A binder for this site on an RNA polymerase sigma-70 factor (Family 1) from Bacteroidales faces a mixed chemical problem. Helices and loops present aliphatic and aromatic side chains among acidic and basic ones, so covering the nonpolar surface risks stripping water from charged groups nearby. All structures and binding changes described here come from computational prediction, with no laboratory measurement behind them.

Target sequence: MDIKDRFEQIYKAYSKPMFLYALSFLISEEEAEDVIQEVFVNFWKDNTYQKIKNEVTKTYLFRSVKNNCLNRLKKKDVLRDRLDLLREDIVEEEMMNWNDELIQEVENEIANMPEQTREIIQAVFFRDLKYQEVADQLGVSINTVKTLLKHGMKYLRERFSGRGDLFLLMVLVK

Starting nanobody (VHH): QVQLVESGGGLVQAGGSLRLSCAASGSTSGILVMGWYRQAPGKQRELVAAISRVGNILYADSVKGRFTLSRDNAKNTVYLQMNSLKPEDTAVYYCNVRALGSYWGQGTQVTVSS

Predicted structure:
């Protein structure tokens, strides 16, 4: 395969997920497009595409997007908001594999869990509640919350392991 | 797959205040940005305020210092507190959620009288 054809395949595969990842930081589509352009220019210009194995190319690109976005937010004097951004922990792998069909499939599998496990996962990931808050709301110990969350994530890992999306499921655990 | 419920619009005197709310339901795990746009008669729709998934907030220059966007993560709801309202703020205000696609509310009329 020609080196230029490989670069084009990487761009076609990742440019849209990288753009959506940048949006999750920057809001501005114009800035997100600029970030993607800068990341790919550097990826090509530094011969990085030749030095990096295919297995880690996705991780490298998404970390480059995250770093560029954080640098832009730093220049906008949004320091306190940046600390909150880091707490939300949108992991690069989640965005690399994110699409409507996968999201729906994950939500369907969560819906099929035992009620208490489902409620815990939804409270932690979709409502961003702390483990103690979830324990208080459900009338259970914090250790019960942790145990059921671990079991729920193991279930999801098993259902999605053959699809290359396991990292997305691991991101759902804080 | 995201459903939006807007509330809070109406008629108010200049200098007054209104609070808009927008609750998102459905497939909310994929939401990247939530916020408000507005469209006055004869003008293009413009961003008013938006909050990203990671908590970064962007305001239009025309509303900075007067409008405050906040988010309640437990309810997947954003609020736009609009203070010191001017006749120029008169518009239809639309809730917007960006995920893989964009989702829009039906719009709520805000009218600021002199």
């Amino acid at each position: 395969m020609d080196i230029k054809d490989r670069f084009e395949q990487i761009y076609k595969a990742y440019s849209k997920p990288m753009f959506l990842y940048a949006l999750s930081f920057l809001i501005s589509e114009e800035e997100a497009e600029d970030v993607i352009q800068e990341v790919f220019v550097n990826f090509w210009k530094d011969n990085t595409y030749q030095k990096i194995k295919n297995e880690v190319t996705k991780t490298y690109l998404f970390r480059s997007v995250k770093n560029n976005c954080l640098n832009r937010l730093k220049k906008k004097d949004v320091l306190r908001d940046r600390l909150d951004l880091l707490r939300e922990d949108i992991v690069e792998e989640e965005m690399m594999n994110w699409n409507d069909e996968l999201i729906q499939e994950v939500e369907n599998e969560i819906a099929n869990m035992p009620e208490q496990t489902r409620e815990i996962i939804q409270a932690v990931f979709f409502r961003d509640l702390k483990y103690q808050e979830v324990a208080d709301q459900l009338g259970v110990s914090i250790n019960t919350v942790k145990t059921l969350l671990k079991h729920g994530m193991k279930y999801l890992r098993e259902r999605f392991s053959g699809r290359g999306d396991l990292f997305l499921l691991m991101v759902l655990v804080k | 797959q995201v459903q939006l419920v807007e509330s809070g619009g109406g008629l108010v005197q200049a200098g007054g205040s209104l609070r808009l709310s927008c609750a998102a339901s459905g497939s909310t795990s994929g939401i990247l940005v939530m916020g408000w746009y507005r469209q006055a008669p004869g003008k293009q729709r413009e961003l008013v305020a938006a909050i990203s998934r990671v908590g970064n907030i962007l305001y239009a220059d025309s509303v900075k210092g007067r409008f405050t966007l906040s988010r309640d993560n437990a309810k997947n709801t954003v609020y736009l507190q609009m203070n010191s309202l001017k006749p120029e703020d008169t518009a239809v205000y639309y809730c917007n959620v960006r995920a893989l696609g964009s989702y829009w509310g039906q719009g709520t009329q805000v009218t600021v009288s002199s």

Residues are numbered sequentially along each chain, without an antibody numbering scheme. In the starting model, binder Val33, Ala50, Ser52 and Leu58 gather around target Ile27, while binder Leu32 rests against target Leu20 and Ser24. The CDR2 loop makes hydrogen bonds to the target backbone, and binder Arg53 and Arg98 pair with target Glu94 and Glu29, respectively. Each replacement is made in the current lead and judged against it.

## Round 1: I51V

The CDR2 replacement I51V is predicted to destabilize the complex. Binder Ile51 only grazes target Ile27, and the valine variant cannot be placed reliably, so direct contacts do not explain the loss. The missing methyl group may help support the loop. Ile51 stays.

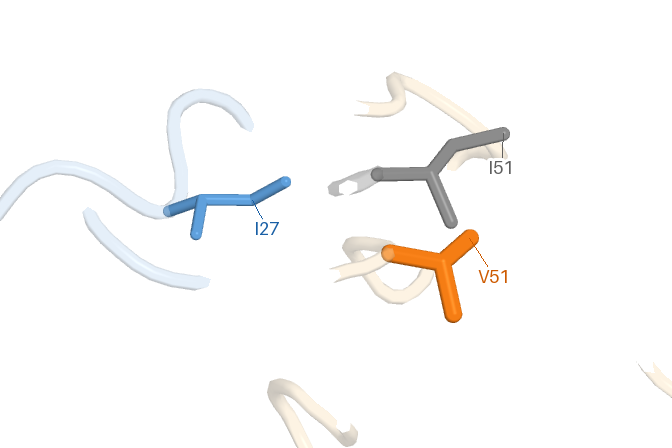
I51V beside target Ile27, with the old side chain in gray, the new one in orange and the target in blue. Each close-up shows one of several predicted models, with close polar atoms joined by dashes; some don't hold up in repeat predictions, and the text doesn't count them.

## Round 2: R53N

With R53N in CDR2, predicted binding is greatly reduced. Binder Arg53 lies against target Ser24 and forms a salt bridge with Glu94. The variant has no dependable pose, but a short, neutral asparagine presumably supplies neither the reach nor the charge of arginine, which is retained.

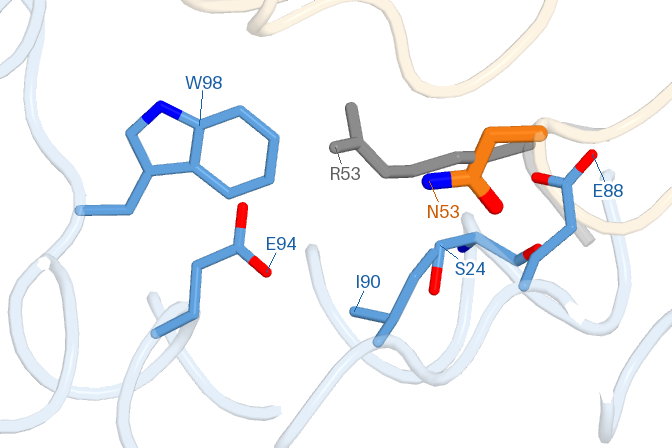
R53N overlaid on the earlier pose, near target Ser24, Glu94 and Trp98.

## Round 3: S52Y

S52Y, also in CDR2, underperforms badly in silico. Binder Ser52 fits against target Ser24, Phe25 and Ile27 and hydrogen-bonds to the Ser24 backbone. The model finds no convincing arrangement with tyrosine, whose ring is probably too large for so close an approach. Serine is kept.

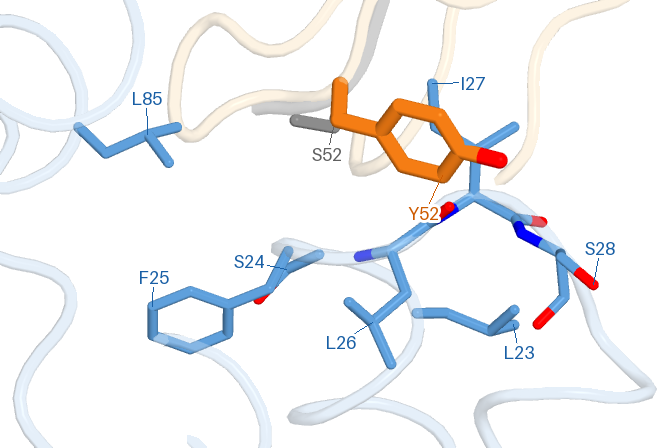
S52Y overlaid on the earlier pose, with target Ser24, Phe25 and Ile27.

## Round 4: V33I

V33I in CDR1 makes the modelled interaction weaker. Binder Val33 meets target Ile27, whereas the variant's placement is uncertain. Isoleucine preserves the nonpolar, branched character, so the likely difficulty is room for an extra carbon. The starting design remains the current lead.

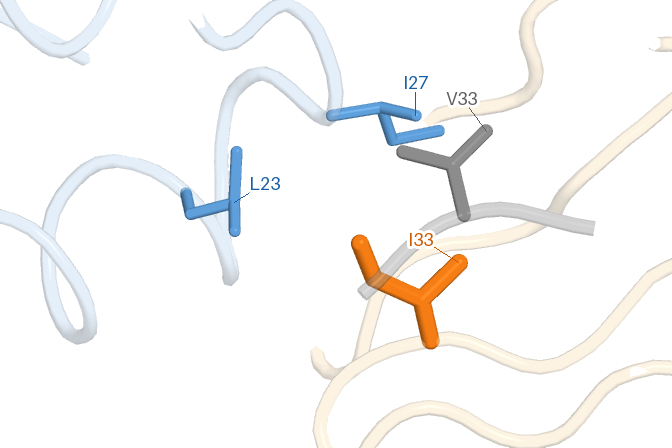
V33I with target Leu23 and Ile27.

## Round 5: N56Y

The CDR2 replacement N56Y is predicted to stabilize the complex. Binder Asn56 touches target Leu73 and hydrogen-bonds to the Phe25 backbone. Tyrosine gives up that bond and, in a shifted pose, spreads across target Leu26, Ile27, Leu73, Lys76 and Val78. A broad ring on this largely aliphatic patch plausibly buries enough surface to repay the lost bond. Tyr56 is carried forward.

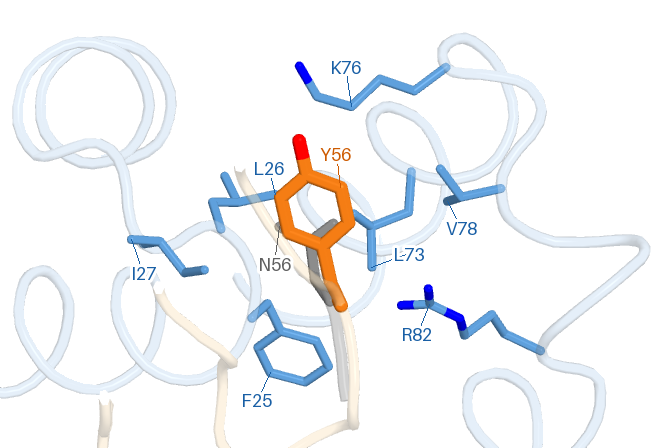
N56Y with the old binder overlaid on the new pose, among target Phe25, Leu26, Ile27, Leu73, Lys76 and Val78.

## Round 6: Y56M

After Y56M, the modelled interaction gets much weaker. The binder loses the ring that covers the patch around target Leu26 and Leu73, and no reliable pose emerges. Methionine is nonpolar but narrow and flexible, which suggests that shape matters here as well as hydrophobicity. Tyr56 stays.

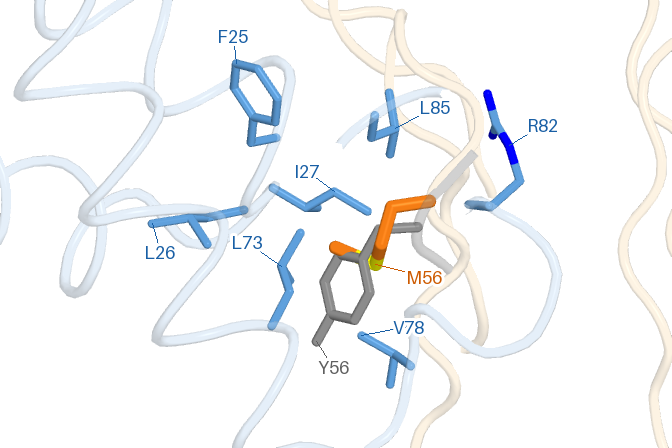
Y56M near target Leu26, Ile27, Leu73 and Val78.

## Round 7: I51N

I51N reduces predicted binding and is discarded. Both residues merely brush target Ile27, but the pose moves. Binder Arg53 loses its salt bridge to target Glu94, and binder Val54 its backbone hydrogen bond to target Ser24. Taken with the valine result, this suggests that Ile51 acts indirectly, by positioning its CDR2 neighbours.

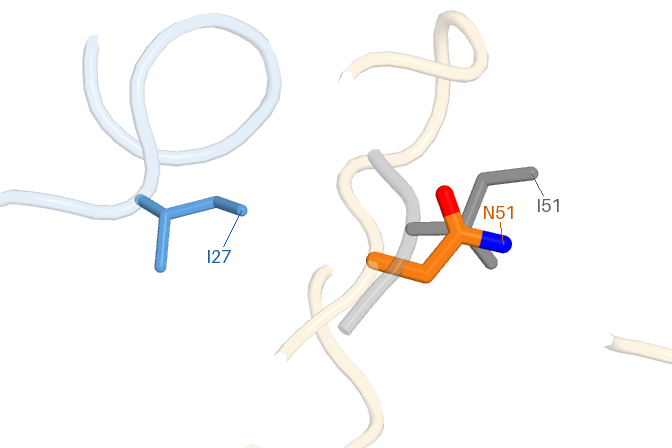
I51N next to target Ile27.

## Round 8: V54L

V54L in CDR2 is predicted to destabilize the complex severely. Binder Val54 sits against target Phe25 while its backbone bonds to that of target Ser24. The leucine variant cannot be positioned with confidence. Its longer side chain may keep the two backbones apart, and valine is retained.

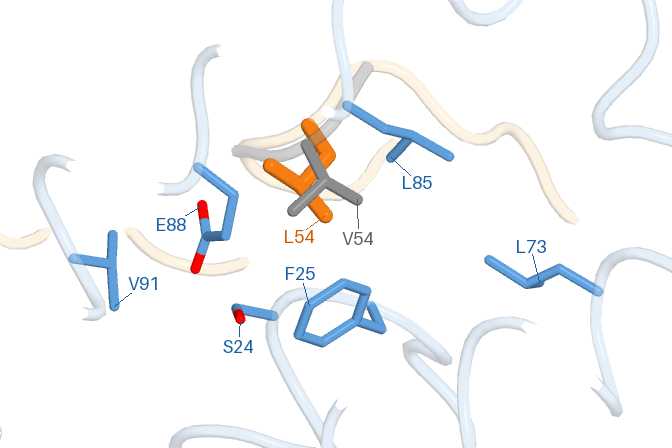
V54L with target Ser24, Phe25, Leu73 and Leu85.

## Round 9: G55Y

The CDR2 variant G55Y underperforms the current lead in silico. A marginal contact with target Arg82 gives way to an equally marginal one with Leu85, the pose changes, and binder Val54 loses its backbone bond to target Ser24. Glycine, which stays, may permit a turn that tyrosine adopts less easily.

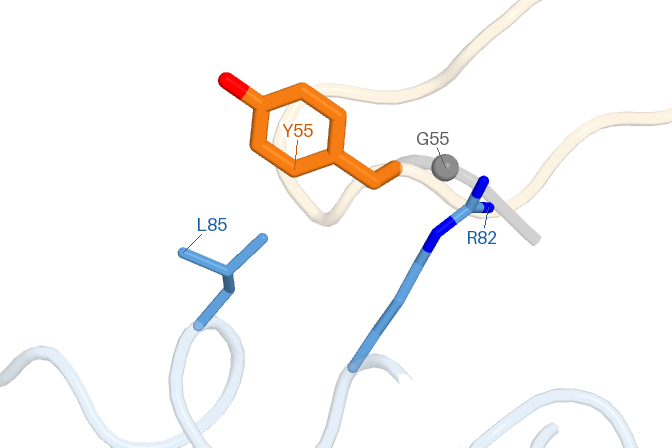
G55Y near target Arg82 and Leu85.

## Round 10: Y56K

With Y56K, predicted binding falls sharply. Binder Tyr56 covers nonpolar target side chains and also touches Lys76, while the lysine variant yields no trustworthy pose. A flexible chain is probably a poor substitute for the ring, and its charge may be unwelcome beside target Lys76. The replacement is dropped.

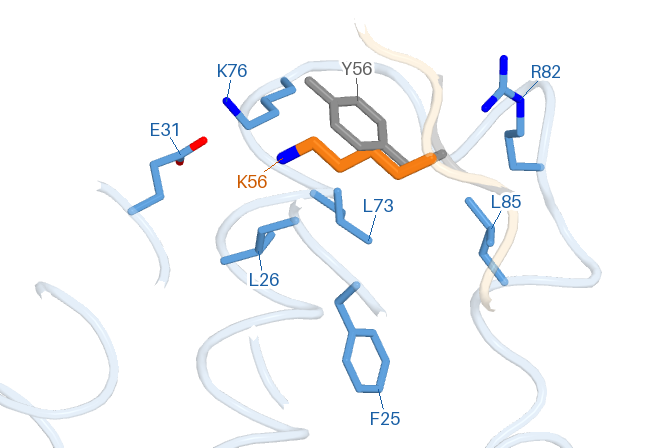
Y56K overlaid on the earlier pose, near target Leu26, Glu31, Leu73 and Lys76.

## Round 11: V54A

V54A leaves the modelled interaction far weaker, with no well-defined pose. Alanine could in principle keep the backbone bond to target Ser24, but it offers much less surface to target Phe25. Since leucine also fares poorly, this position appears to select for size and branching. Val54 remains.

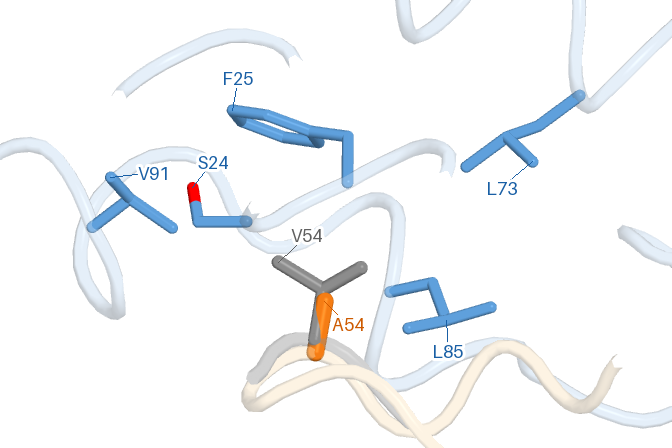
V54A overlaid on the earlier pose, beside target Ser24, Phe25 and Leu85.

## Round 12: S29K

The CDR1 variant S29K outperforms the current lead in silico. Binder Ser29 skims target Gly164, Asp165 and Leu166, and lysine only just reaches target Glu101, so its own contacts explain little. The pose shifts, however. Binder Val54 gains a backbone hydrogen bond to target Arg82 and binder Leu100 meets target Phe160, while binder Arg53 loses its salt bridge to target Glu94. Attraction toward the acidic surface may encourage this arrangement. Lys29 is adopted.

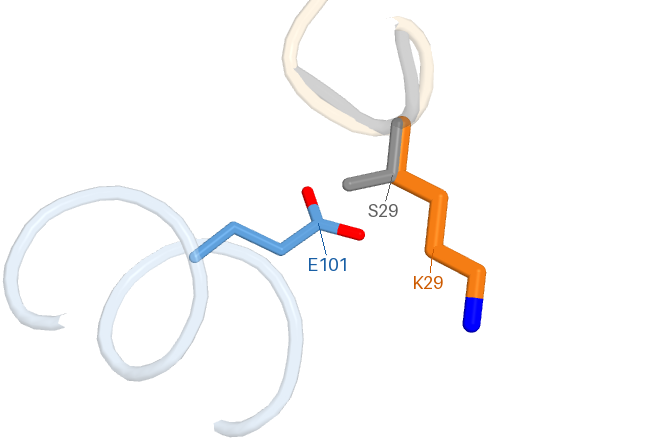
S29K near target Glu101, with the old binder overlaid on the new pose.

## Round 13: G30H

G30H in CDR1 improves predicted binding. Binder Gly30 offers only a backbone hydrogen bond to target Glu101. Histidine hydrogen-bonds to target Glu94 and Glu101 and lies against both, as well as Trp98, so its polar ring seems well matched to this acidic and aromatic surface. Elsewhere, binder Gln1 gains hydrogen bonds to target Glu105 and Asn112, and binder Leu100 exchanges target Phe160 for Trp98. His30 joins the current lead.

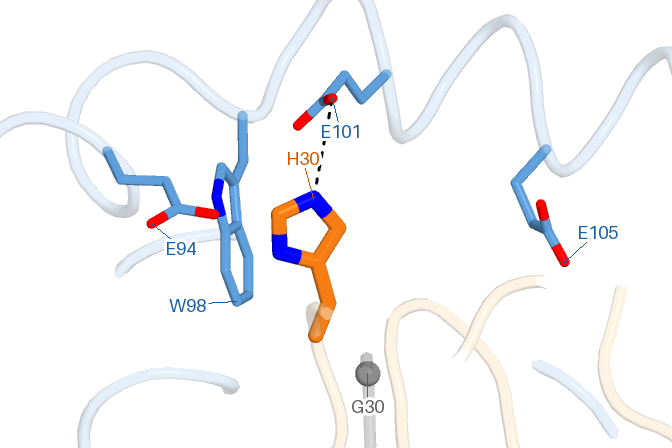
G30H among target Glu94, Trp98, Glu101 and Glu105.

## Round 14: Y56R

Y56R is predicted to destabilize the complex strongly. Arginine keeps contact with target Leu26 and Leu73, bonds to the Leu26 backbone and forms a salt bridge with Glu31. Yet it abandons target Ile27 and Val78 and brings positive charge close to Lys76. Binder His30 and Leu100 also lose packing against target glutamates. The new polar bonds apparently cannot offset these costs, and tyrosine is kept.

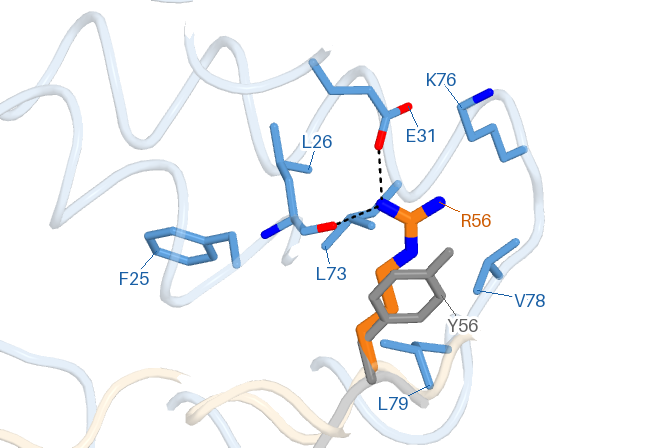
Y56R with target Leu26, Glu31, Leu73, Lys76 and Val78.

## Round 15: Y56N

Y56N, a return to the starting residue, weakens the modelled interaction. Asparagine recovers its hydrogen bond to the target Phe25 backbone but surrenders the ring's packing on Leu26, Ile27, Leu73, Lys76 and Val78. The advantage of tyrosine thus persists after the CDR1 changes, and Tyr56 stays.

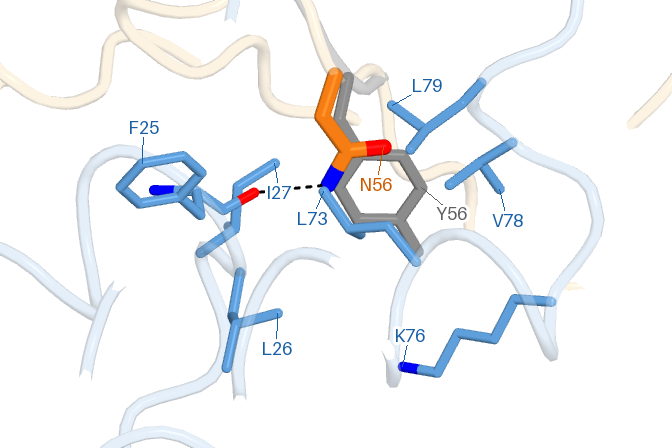
Y56N with target Phe25, Leu26, Ile27, Leu73, Lys76 and Val78.

## Round 16: R98N

R98N in CDR3 underperforms by a wide margin in silico. Although close to target Lys16, binder Arg98 rests on target Leu23, pairs with Glu29 and bonds to the Ser161 backbone. Asparagine scarcely reaches Leu23. The pose shifts, giving CDR2 new contacts with target Phe167, Val171 and Leu172, but binder Gln1 loses its bonds to target Glu105 and Asn112, and binder His30 its packing on target Glu94. Arginine, a likely anchor, is retained.

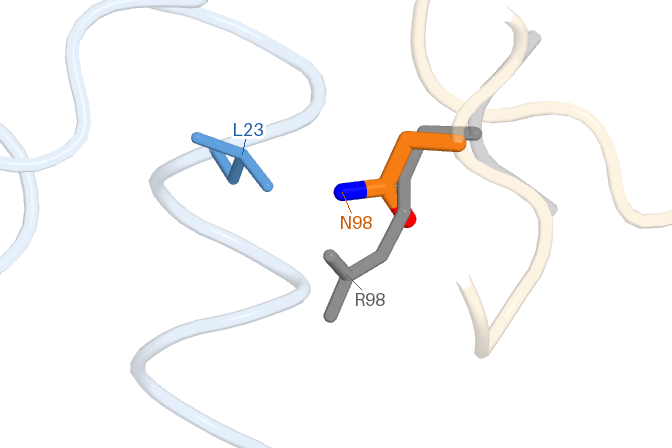
R98N beside target Leu23, with the old binder overlaid on the new pose.

## Round 17: R98F

With R98F, predicted binding is much reduced. Phenylalanine lies against target Leu20 and Leu23 but cannot reproduce the polar links to Glu29 and Ser161. Binder Gln1 again loses its bonds to target Glu105 and Asn112, and binder Val54 its backbone bond to target Ser24. Nonpolar contact alone seems insufficient here, so Arg98 stays.

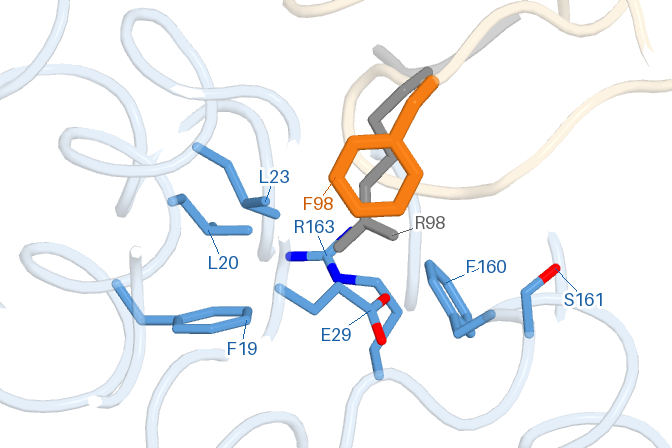
R98F among target Leu20, Leu23, Glu29 and Ser161.

## The resulting design

The best design overall carries N56Y, S29K and G30H. It far outperforms the starting nanobody in silico, although its interface is predicted with only moderate confidence.

Final sequence: QVQLVESGGGLVQAGGSLRLSCAASGSTKHILVMGWYRQAPGKQRELVAAISRVGYILYADSVKGRFTLSRDNAKNTVYLQMNSLKPEDTAVYYCNVRALGSYWGQGTQVTVSS

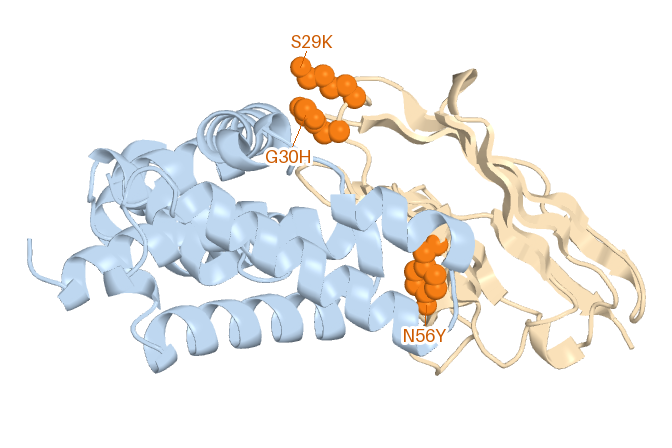
The whole final complex, with the target in pale blue, the binder in pale orange and the side chains introduced by S29K, G30H and N56Y as orange spheres.

## What this target wants

The predictions favor a closely fitted CDR2 along target Ser24 to Ile27. Binder position 52 suits a small hydrogen-bonding serine, position 54 a compact, branched valine, and position 56 a tyrosine ring across the aliphatic patch. Binder Val33, Ala50 and Leu58 complete the packing around target Ile27. Ile51 and Gly55 are preferred despite minimal contact, perhaps because they shape the loop. Arginine is favored over asparagine at 53, though its original salt bridge is absent from the final model.

Toward the acidic surface around target Trp98, the models favor lysine at binder position 29 and a hydrogen-bonding histidine at 30, with binder Gln1, Leu100 and Tyr103 extending the contact. Position 98 calls for arginine, which combines packing on target Leu23 with a charge that reaches Glu29.

The predictions argue against added bulk at binder positions 33, 52 and 55, a larger or smaller side chain at 54, long flexible or cationic side chains at 56, and neutral substitutes at 98. They also disfavor gaining a local contact at the expense of the packing and hydrogen bonds that hold the rest of the interface in place.